A binder for the WGR domain-containing protein of Phyllobacteriaceae faces a chemically mixed surface. Exposed strands place acidic and hydroxyl groups beside small hydrophobic patches, and the adjoining loops add further negative charge. Covering such a site displaces water from polar groups, which then need new partners.

The target sequence is: MQDKSDPAVIVSDLCSRVTGGGVSVYIQIYRLEHETAWTLEVVDHEGASTVFDDKFETDQAALDAAMRVIEDEGIRTFVDDRSGTLH

The starting design, a helical minibinder of 92 residues, is: MSEEEMRKKLEEMAEDQLEILLERLKERPVTSYDFIEVFLDLRRKYKLKMTDKDKELFFELFLEKLRKDKDLKKYEEMFMSAMFRFFFYPRQ

Predicted complex (target, then binder):
Amino acid sequence: MQDKSDPAVIVSDLCSRVTGGGVSVYIQIYRLEHETAWTLEVVDHEGASTVFDDKFETDQAALDAAMRVIEDEGIRTFVDDRSGTLH
Amino acid sequence: MSEEEMRKKLEEMAEDQLEILLERLKERPVTSYDFIEVFLDLRRKYKLKMTDKDKELFFELFLEKLRKDKDLKKYEEMFMSAMFRFFFYPRQ
């Protein structure tokens, strides 16, 4: 009876592909149906991804944070294989 | 990080996943939302950059532990459904 209560993931319309410096990354912004805060996950061109430590009050805030990292540190910061530090 | 180091961290993460779900089960029946919430919390805790293959290995390790647990093994289908919907759905 609970098949319709399977977890619903709300995916933001702000999810986007950003290209620069010869690489692309995918900015994925989503939340579970019952949550009020958004998760930011950035997927690199090889399909490896990192979830940001912070949750965001709005989907726009999540996008702004990702774009700020790109502007401040460059898009290739998401391609670094020495993961262990979140942006 | 070497493949061996990643596997060891994924196994630790899978053990944590099982233990946290067992703790929640003591209070109430667990749901697919519990599985996903715990997984995301652990991704933040471990700070791992994960490929799809890493997520698959994590889940395989988790299933090995799940199937040995007499209280949680009955939730296997629920967790498998949640995994397939969540791990790949936003990226289709």

All structures and effects on binding described here are computed predictions, not laboratory measurements. Each variant is built on and compared with the baseline, the best design up to that point.

Histidine in place of Arg43, in helix 2, with arginine in place of Lys49, in the following loop, is expected to reduce affinity. His43 still reaches the target's Val51 and Ser49 backbone but loses the salt bridge to Glu41, while Arg49 gives up the bridge to target Asp44. Poorer pairing with these acids is a plausible cause.

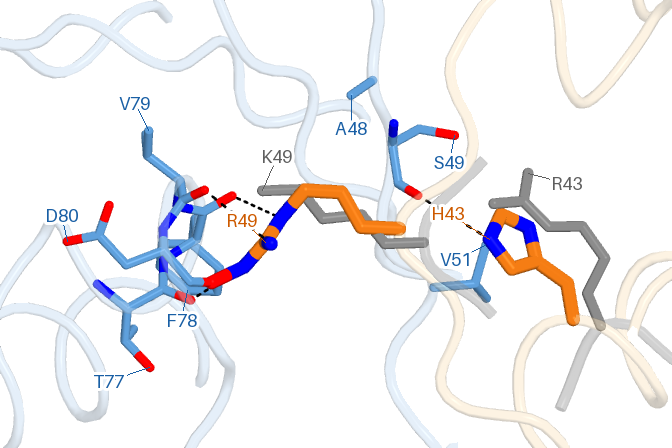
Histidine in place of Arg43 and arginine in place of Lys49 near target Ser49, Val51 and Phe78, with old side chains gray, new ones orange and target residues blue. The close-ups each come from a single predicted structure, whose polar contacts are dashed; some don't hold up in repeat predictions, and the text doesn't count them.

Valine in place of Ser32 and methionine in place of Lys47 are expected to reduce affinity greatly. In the baseline, Ser32 of helix 2 rests against target Pro7, and the loop residue Lys47 pairs with target Asp53. Methionine cannot form that salt bridge, but the variant has no reliably modelled complex, so its contacts are unknown.

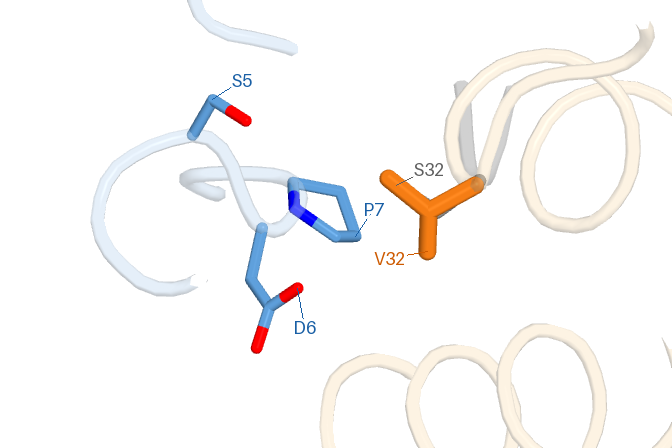
Valine in place of Ser32, beside target Ser5, Asp6 and Pro7.

With isoleucine in place of Leu48 and arginine in place of Lys49, predicted affinity is essentially unchanged. Either side chain at loop position 48 only grazes the target. Here Arg49 retains the bridge to target Asp44, suggesting that either cation can serve. The starting design remains the baseline.

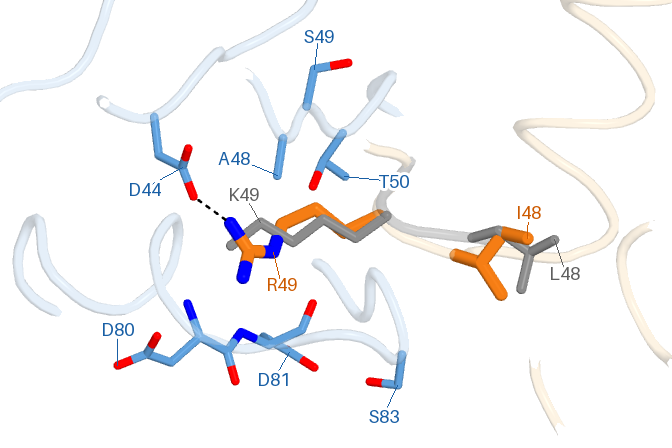
Isoleucine in place of Leu48 and arginine in place of Lys49, near target Asp44 and Ser49.

Glutamate in place of Thr31 and asparagine in place of Arg91 are expected to enhance affinity, and both are carried forward. Loop position 31 has no stable contact before or after. In helix 4, Asn91 hydrogen-bonds to target Gln28, replacing arginine's packing there and its bridge to target Glu41. The amide pairing may help, but binder Tyr33 also loses contact with target Pro7, Ala8 and Leu32, so the contacts explain the gain poorly.

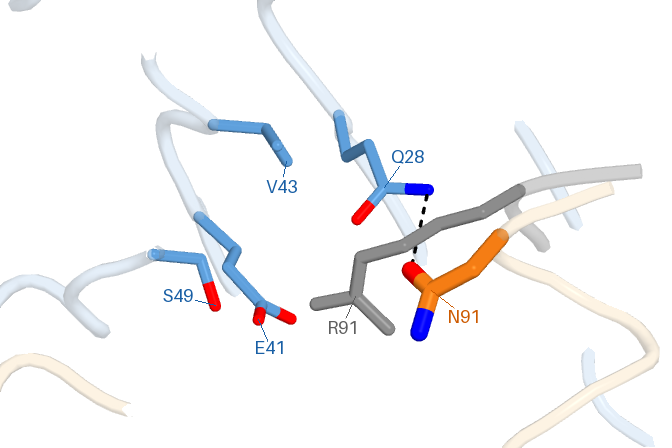
Asparagine in place of Arg91, near target Gln28 and Glu41.

For glutamine in place of Glu37 with leucine in place of Ala82, a large reduction in affinity is expected. Removing the charge of Glu37, in helix 2, ought to ease repulsion from target Glu35, yet no dependable binding geometry emerges. Leucine may be too large where Ala82, in helix 4, skims target Asp6 and Pro7.

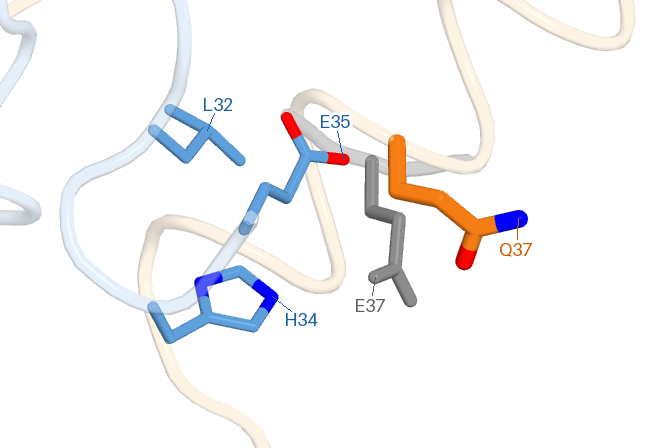
Glutamine in place of Glu37, near target Leu32, His34 and Glu35.

Aspartate in place of Glu37 and arginine in place of Tyr89 are expected to reduce affinity sharply, leaving the binder's placement uncertain. Aspartate conserves the charge near target Glu35, and Tyr89 of helix 4 has no persistent contact in the baseline, so the contacts offer no clear explanation.

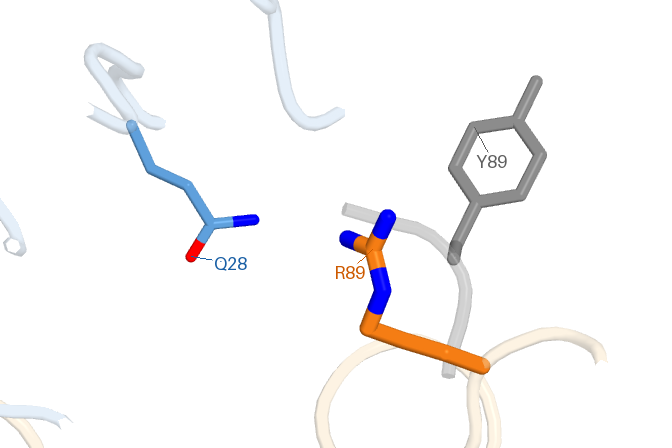
Arginine in place of Tyr89, with target Gln28.

Methionine in place of Tyr33 with asparagine in place of Leu40, both in helix 2, is expected to reduce affinity severely. The original side chains lie against target His34 and Tyr30, respectively. The new contacts cannot be assigned, but losing an aromatic ring and making a hydrophobic position polar could disrupt this packing.

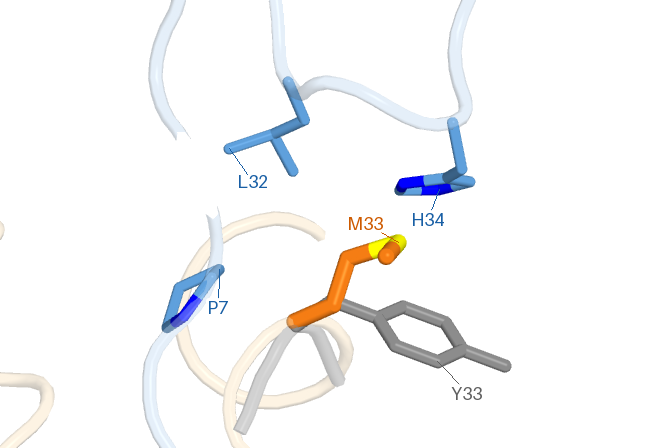
Methionine in place of Tyr33, near target Pro7, Leu32 and His34.

Lysine in place of Asp52 and alanine in place of Pro90 are expected to enhance affinity, and both join the baseline. Ala90 keeps the backbone hydrogen bond to target Gln28 and adds packing against Tyr30 of the target; alanine may also suit helix 4 better. Position 52, in helix 3, still only brushes target Gly47, although a cation may complement the acidic surface. Target Ser49 gains a hydrogen bond from binder Lys55 and loses one from the backbone of binder Met50.

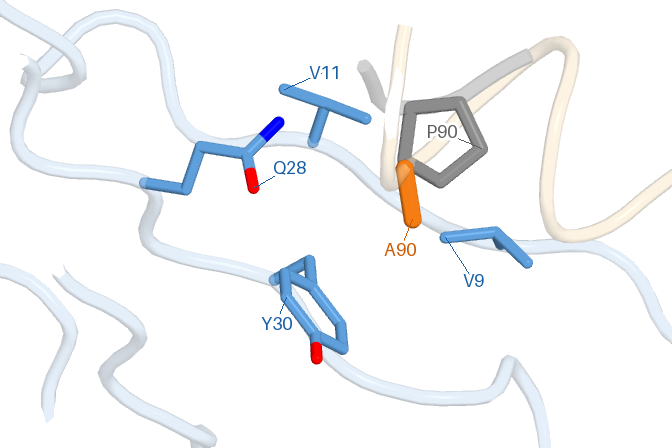
Alanine in place of Pro90, near target Gln28 and Tyr30.

With lysine in place of Ser32 and methionine in place of Phe86, expected affinity falls steeply, and no convincing complex is predicted. Ser32 hydrogen-bonds to the target's Ser5 backbone and fits against its Asp6 and Pro7, where lysine may be too long. Methionine also removes the helix 4 ring that meets target Tyr30.

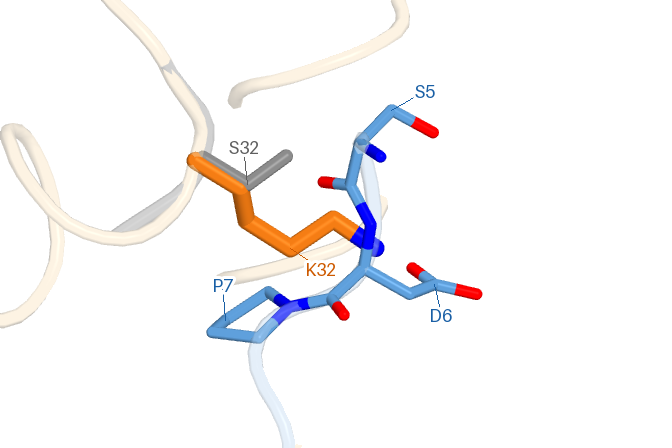
Lysine in place of Ser32, beside target Ser5, Asp6 and Pro7.

Threonine in place of Lys47 and methionine in place of Arg85 are expected to reduce affinity greatly. Lys47 forms a salt bridge with target Asp53, as Arg85 of helix 4 does with target Asp6. Neutral replacements can sustain neither, which may explain why the variant lacks a well-defined bound position.

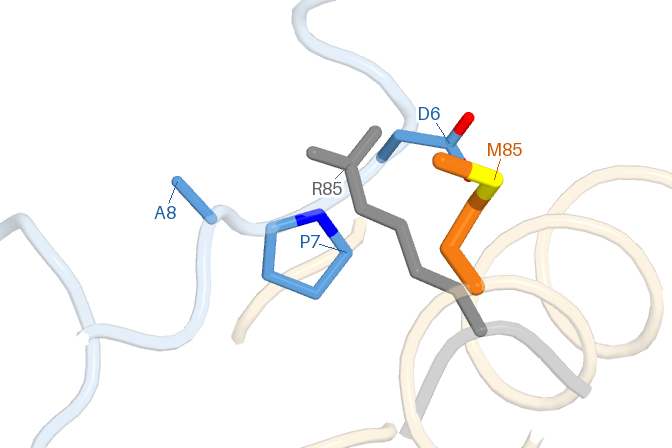
Methionine in place of Arg85, near target Asp6, Pro7 and Ala8.

Valine in place of Arg44, together with alanine in place of Leu48, brings a large expected reduction in affinity and an unresolved interface. From helix 2, Arg44 lies across target Val51, Asp53 and Lys55, hydrogen-bonding to the target's Thr39 and the backbone of its Phe52 and Asp53. Valine lacks both the reach and the donors. Leu48 makes little contact, though its loss may also contribute.

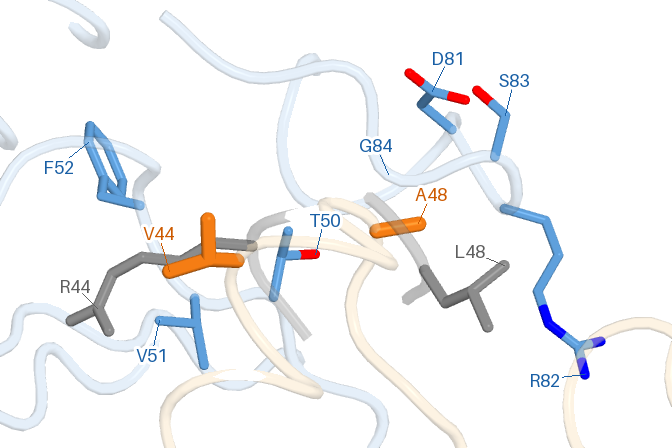
Valine in place of Arg44 and alanine in place of Leu48, near target Val51, Phe52 and Ser83.

Isoleucine in place of Ser32 and tyrosine in place of Arg44 are likewise expected to reduce affinity greatly. With no trustworthy complex to inspect, the reasons are tentative: isoleucine cannot reproduce serine's side-chain hydrogen bonding near target Ser5, and tyrosine offers bulk without arginine's spread of donors.

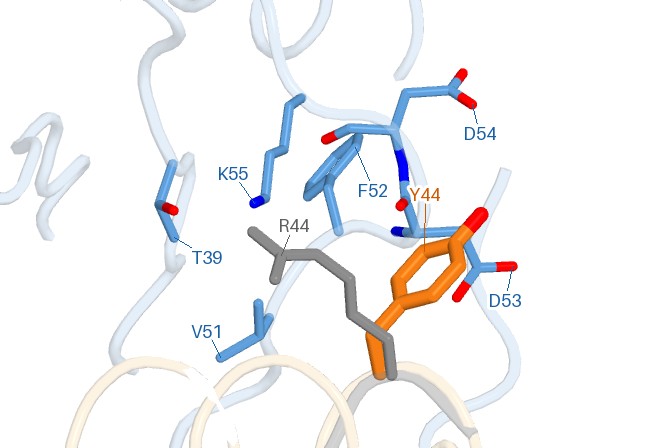
Tyrosine in place of Arg44, near target Thr39, Val51 and Asp53.

For proline in place of Glu37 and glycine in place of Asp41, much lower affinity is expected, and the binding mode is undetermined. In this baseline Glu37 hydrogen-bonds to target His34, whereas Asp41 scarcely reaches target Lys55. Besides removing that bond, the mutations may destabilize helix 2, since both residues tend to break helices.

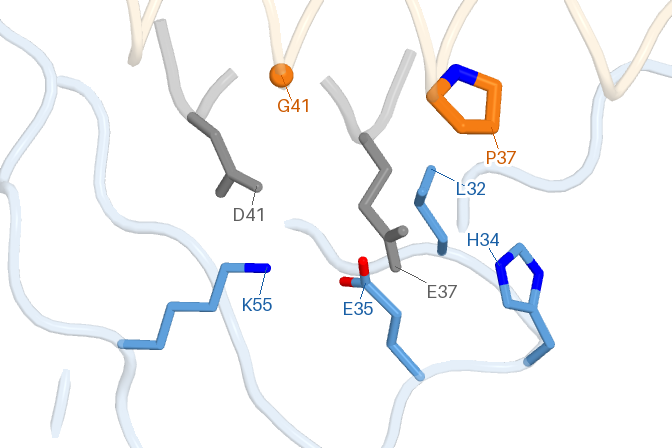
Proline in place of Glu37 and glycine in place of Asp41, near target His34, Glu35 and Lys55.

Serine in place of Thr51 and methionine in place of Glu60 are expected to enhance affinity, and both are retained. In the loop, Thr51 packs against target Ala48, which serine merely grazes. Position 60, in helix 3, has no lasting target contact in either form, and binder Asp54 loses a salt bridge to target Arg82. The contacts do not account for this gain.

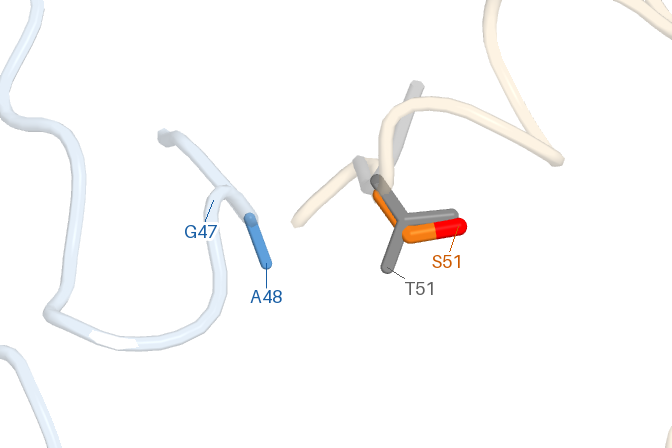
Serine in place of Thr51, beside target Gly47 and Ala48.

Isoleucine in place of Leu40 with methionine in place of Arg43 is expected to reduce affinity sharply, and the binder cannot be placed with confidence. Leu40 now touches the target only lightly, while Arg43 engages its Glu41, Ser49 and Val51. Methionine might preserve the packing, but not the salt bridge or hydrogen bonds.

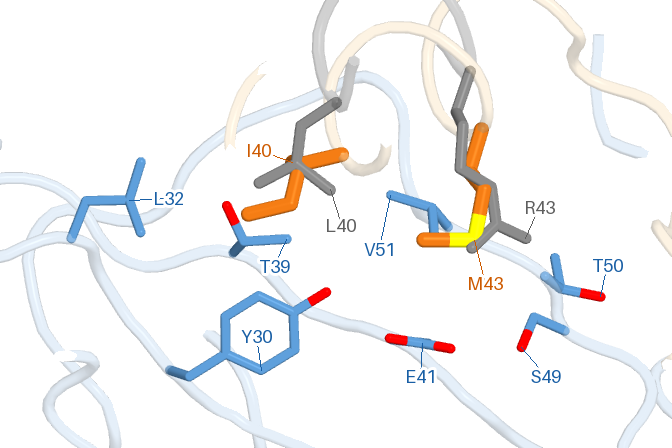
Isoleucine in place of Leu40 and methionine in place of Arg43, near target Tyr30, Glu41 and Ser49.

Phenylalanine in place of Ala82 and glycine in place of Ala90 are expected to reduce affinity. Packing at position 82 moves from target Pro7 to Asp6 and Ala8, and binder Ser32 also loses its contact with that proline, suggesting that the ring displaces the target loop. Gly90 gives up the backbone hydrogen bond to target Gln28, perhaps through added flexibility.

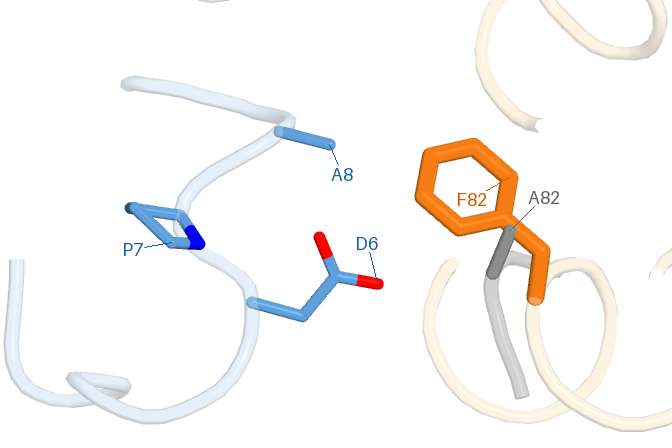
Phenylalanine in place of Ala82, beside target Asp6, Pro7 and Ala8.

With leucine in place of Ile36 and lysine in place of Arg43, a large reduction in affinity is expected. Leu36, in helix 2, holds target Leu32 but releases Pro7. Lys43 preserves arginine's contacts except the hydrogen bond to the target's Ser49 backbone. Binder Arg44 loses its bond to the target's Asp53 backbone, while binder Leu40 gains packing against target Tyr30. These modest shifts only partly explain the result, but suggest that shape matters alongside charge.

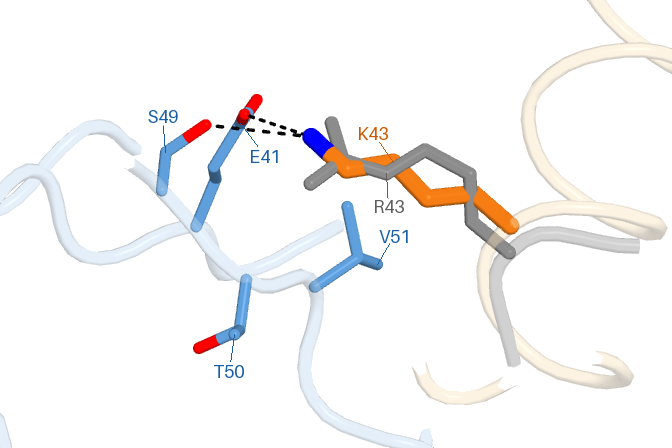
Lysine in place of Arg43, near target Glu41, Ser49 and Val51.

Asparagine in place of Arg44 and aspartate in place of Ser81 are expected to reduce affinity severely, with no credible bound arrangement. Asparagine is probably too short to span arginine's contacts from target Thr39 to Asp53. In helix 4, Ser81 hydrogen-bonds to target Asp6, which an aspartate would tend to repel.

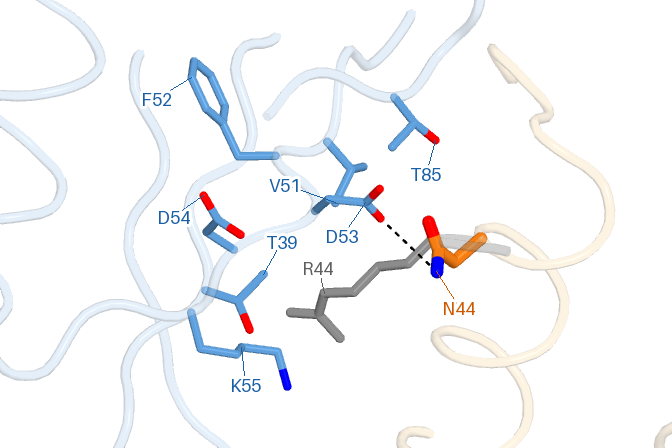
Asparagine in place of Arg44, near target Thr39, Val51 and Asp53.

The best design overall carries Glu31, Ser51, Lys52, Met60, Ala90 and Asn91. Its interface is modelled with confidence, and its expected affinity is far higher than that of the starting design.

Its sequence is: MSEEEMRKKLEEMAEDQLEILLERLKERPVESYDFIEVFLDLRRKYKLKMSKKDKELFFMLFLEKLRKDKDLKKYEEMFMSAMFRFFFYANQ

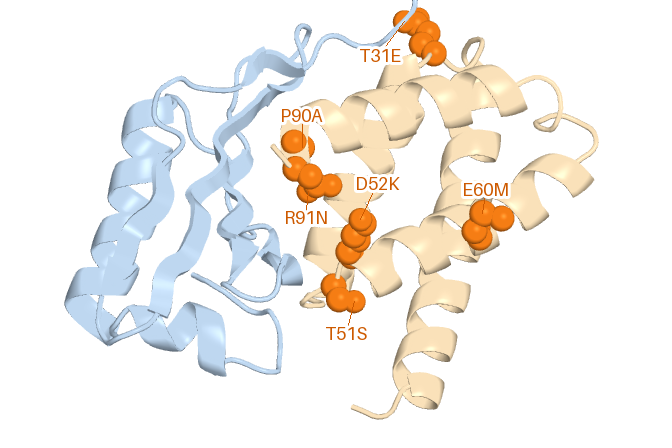
The final complex, with the target pale blue, the binder pale orange and side chains that differ from the start as orange spheres.

The predictions favor a binder that meets this target's acids with long cationic side chains. Arg43 and Arg44 appear central, combining packing against target Val51 with hydrogen bonds to the target backbone. Binder Arg43 and Lys55 pair with target Glu41, Lys47 with target Asp53, and Lys49, where arginine can be tolerated, with target Asp44. Around this polar core, the favored design places small Ser32 and Ala82 and branched Ile36 against target Pro7, Ser81 and Arg85 against target Asp6, and aromatic Tyr33 and Phe86 against target His34 and Tyr30, respectively. Ala90 presents its backbone to target Gln28.

The predictions disfavor replacing either central arginine, neutralizing the interface cations, enlarging positions 32 or 82, and introducing proline or glycine into the contacting helices. Every variant altering Glu37 also fares poorly, despite the like charge nearby. Because all mutations come in pairs, these preferences for individual positions remain inferences.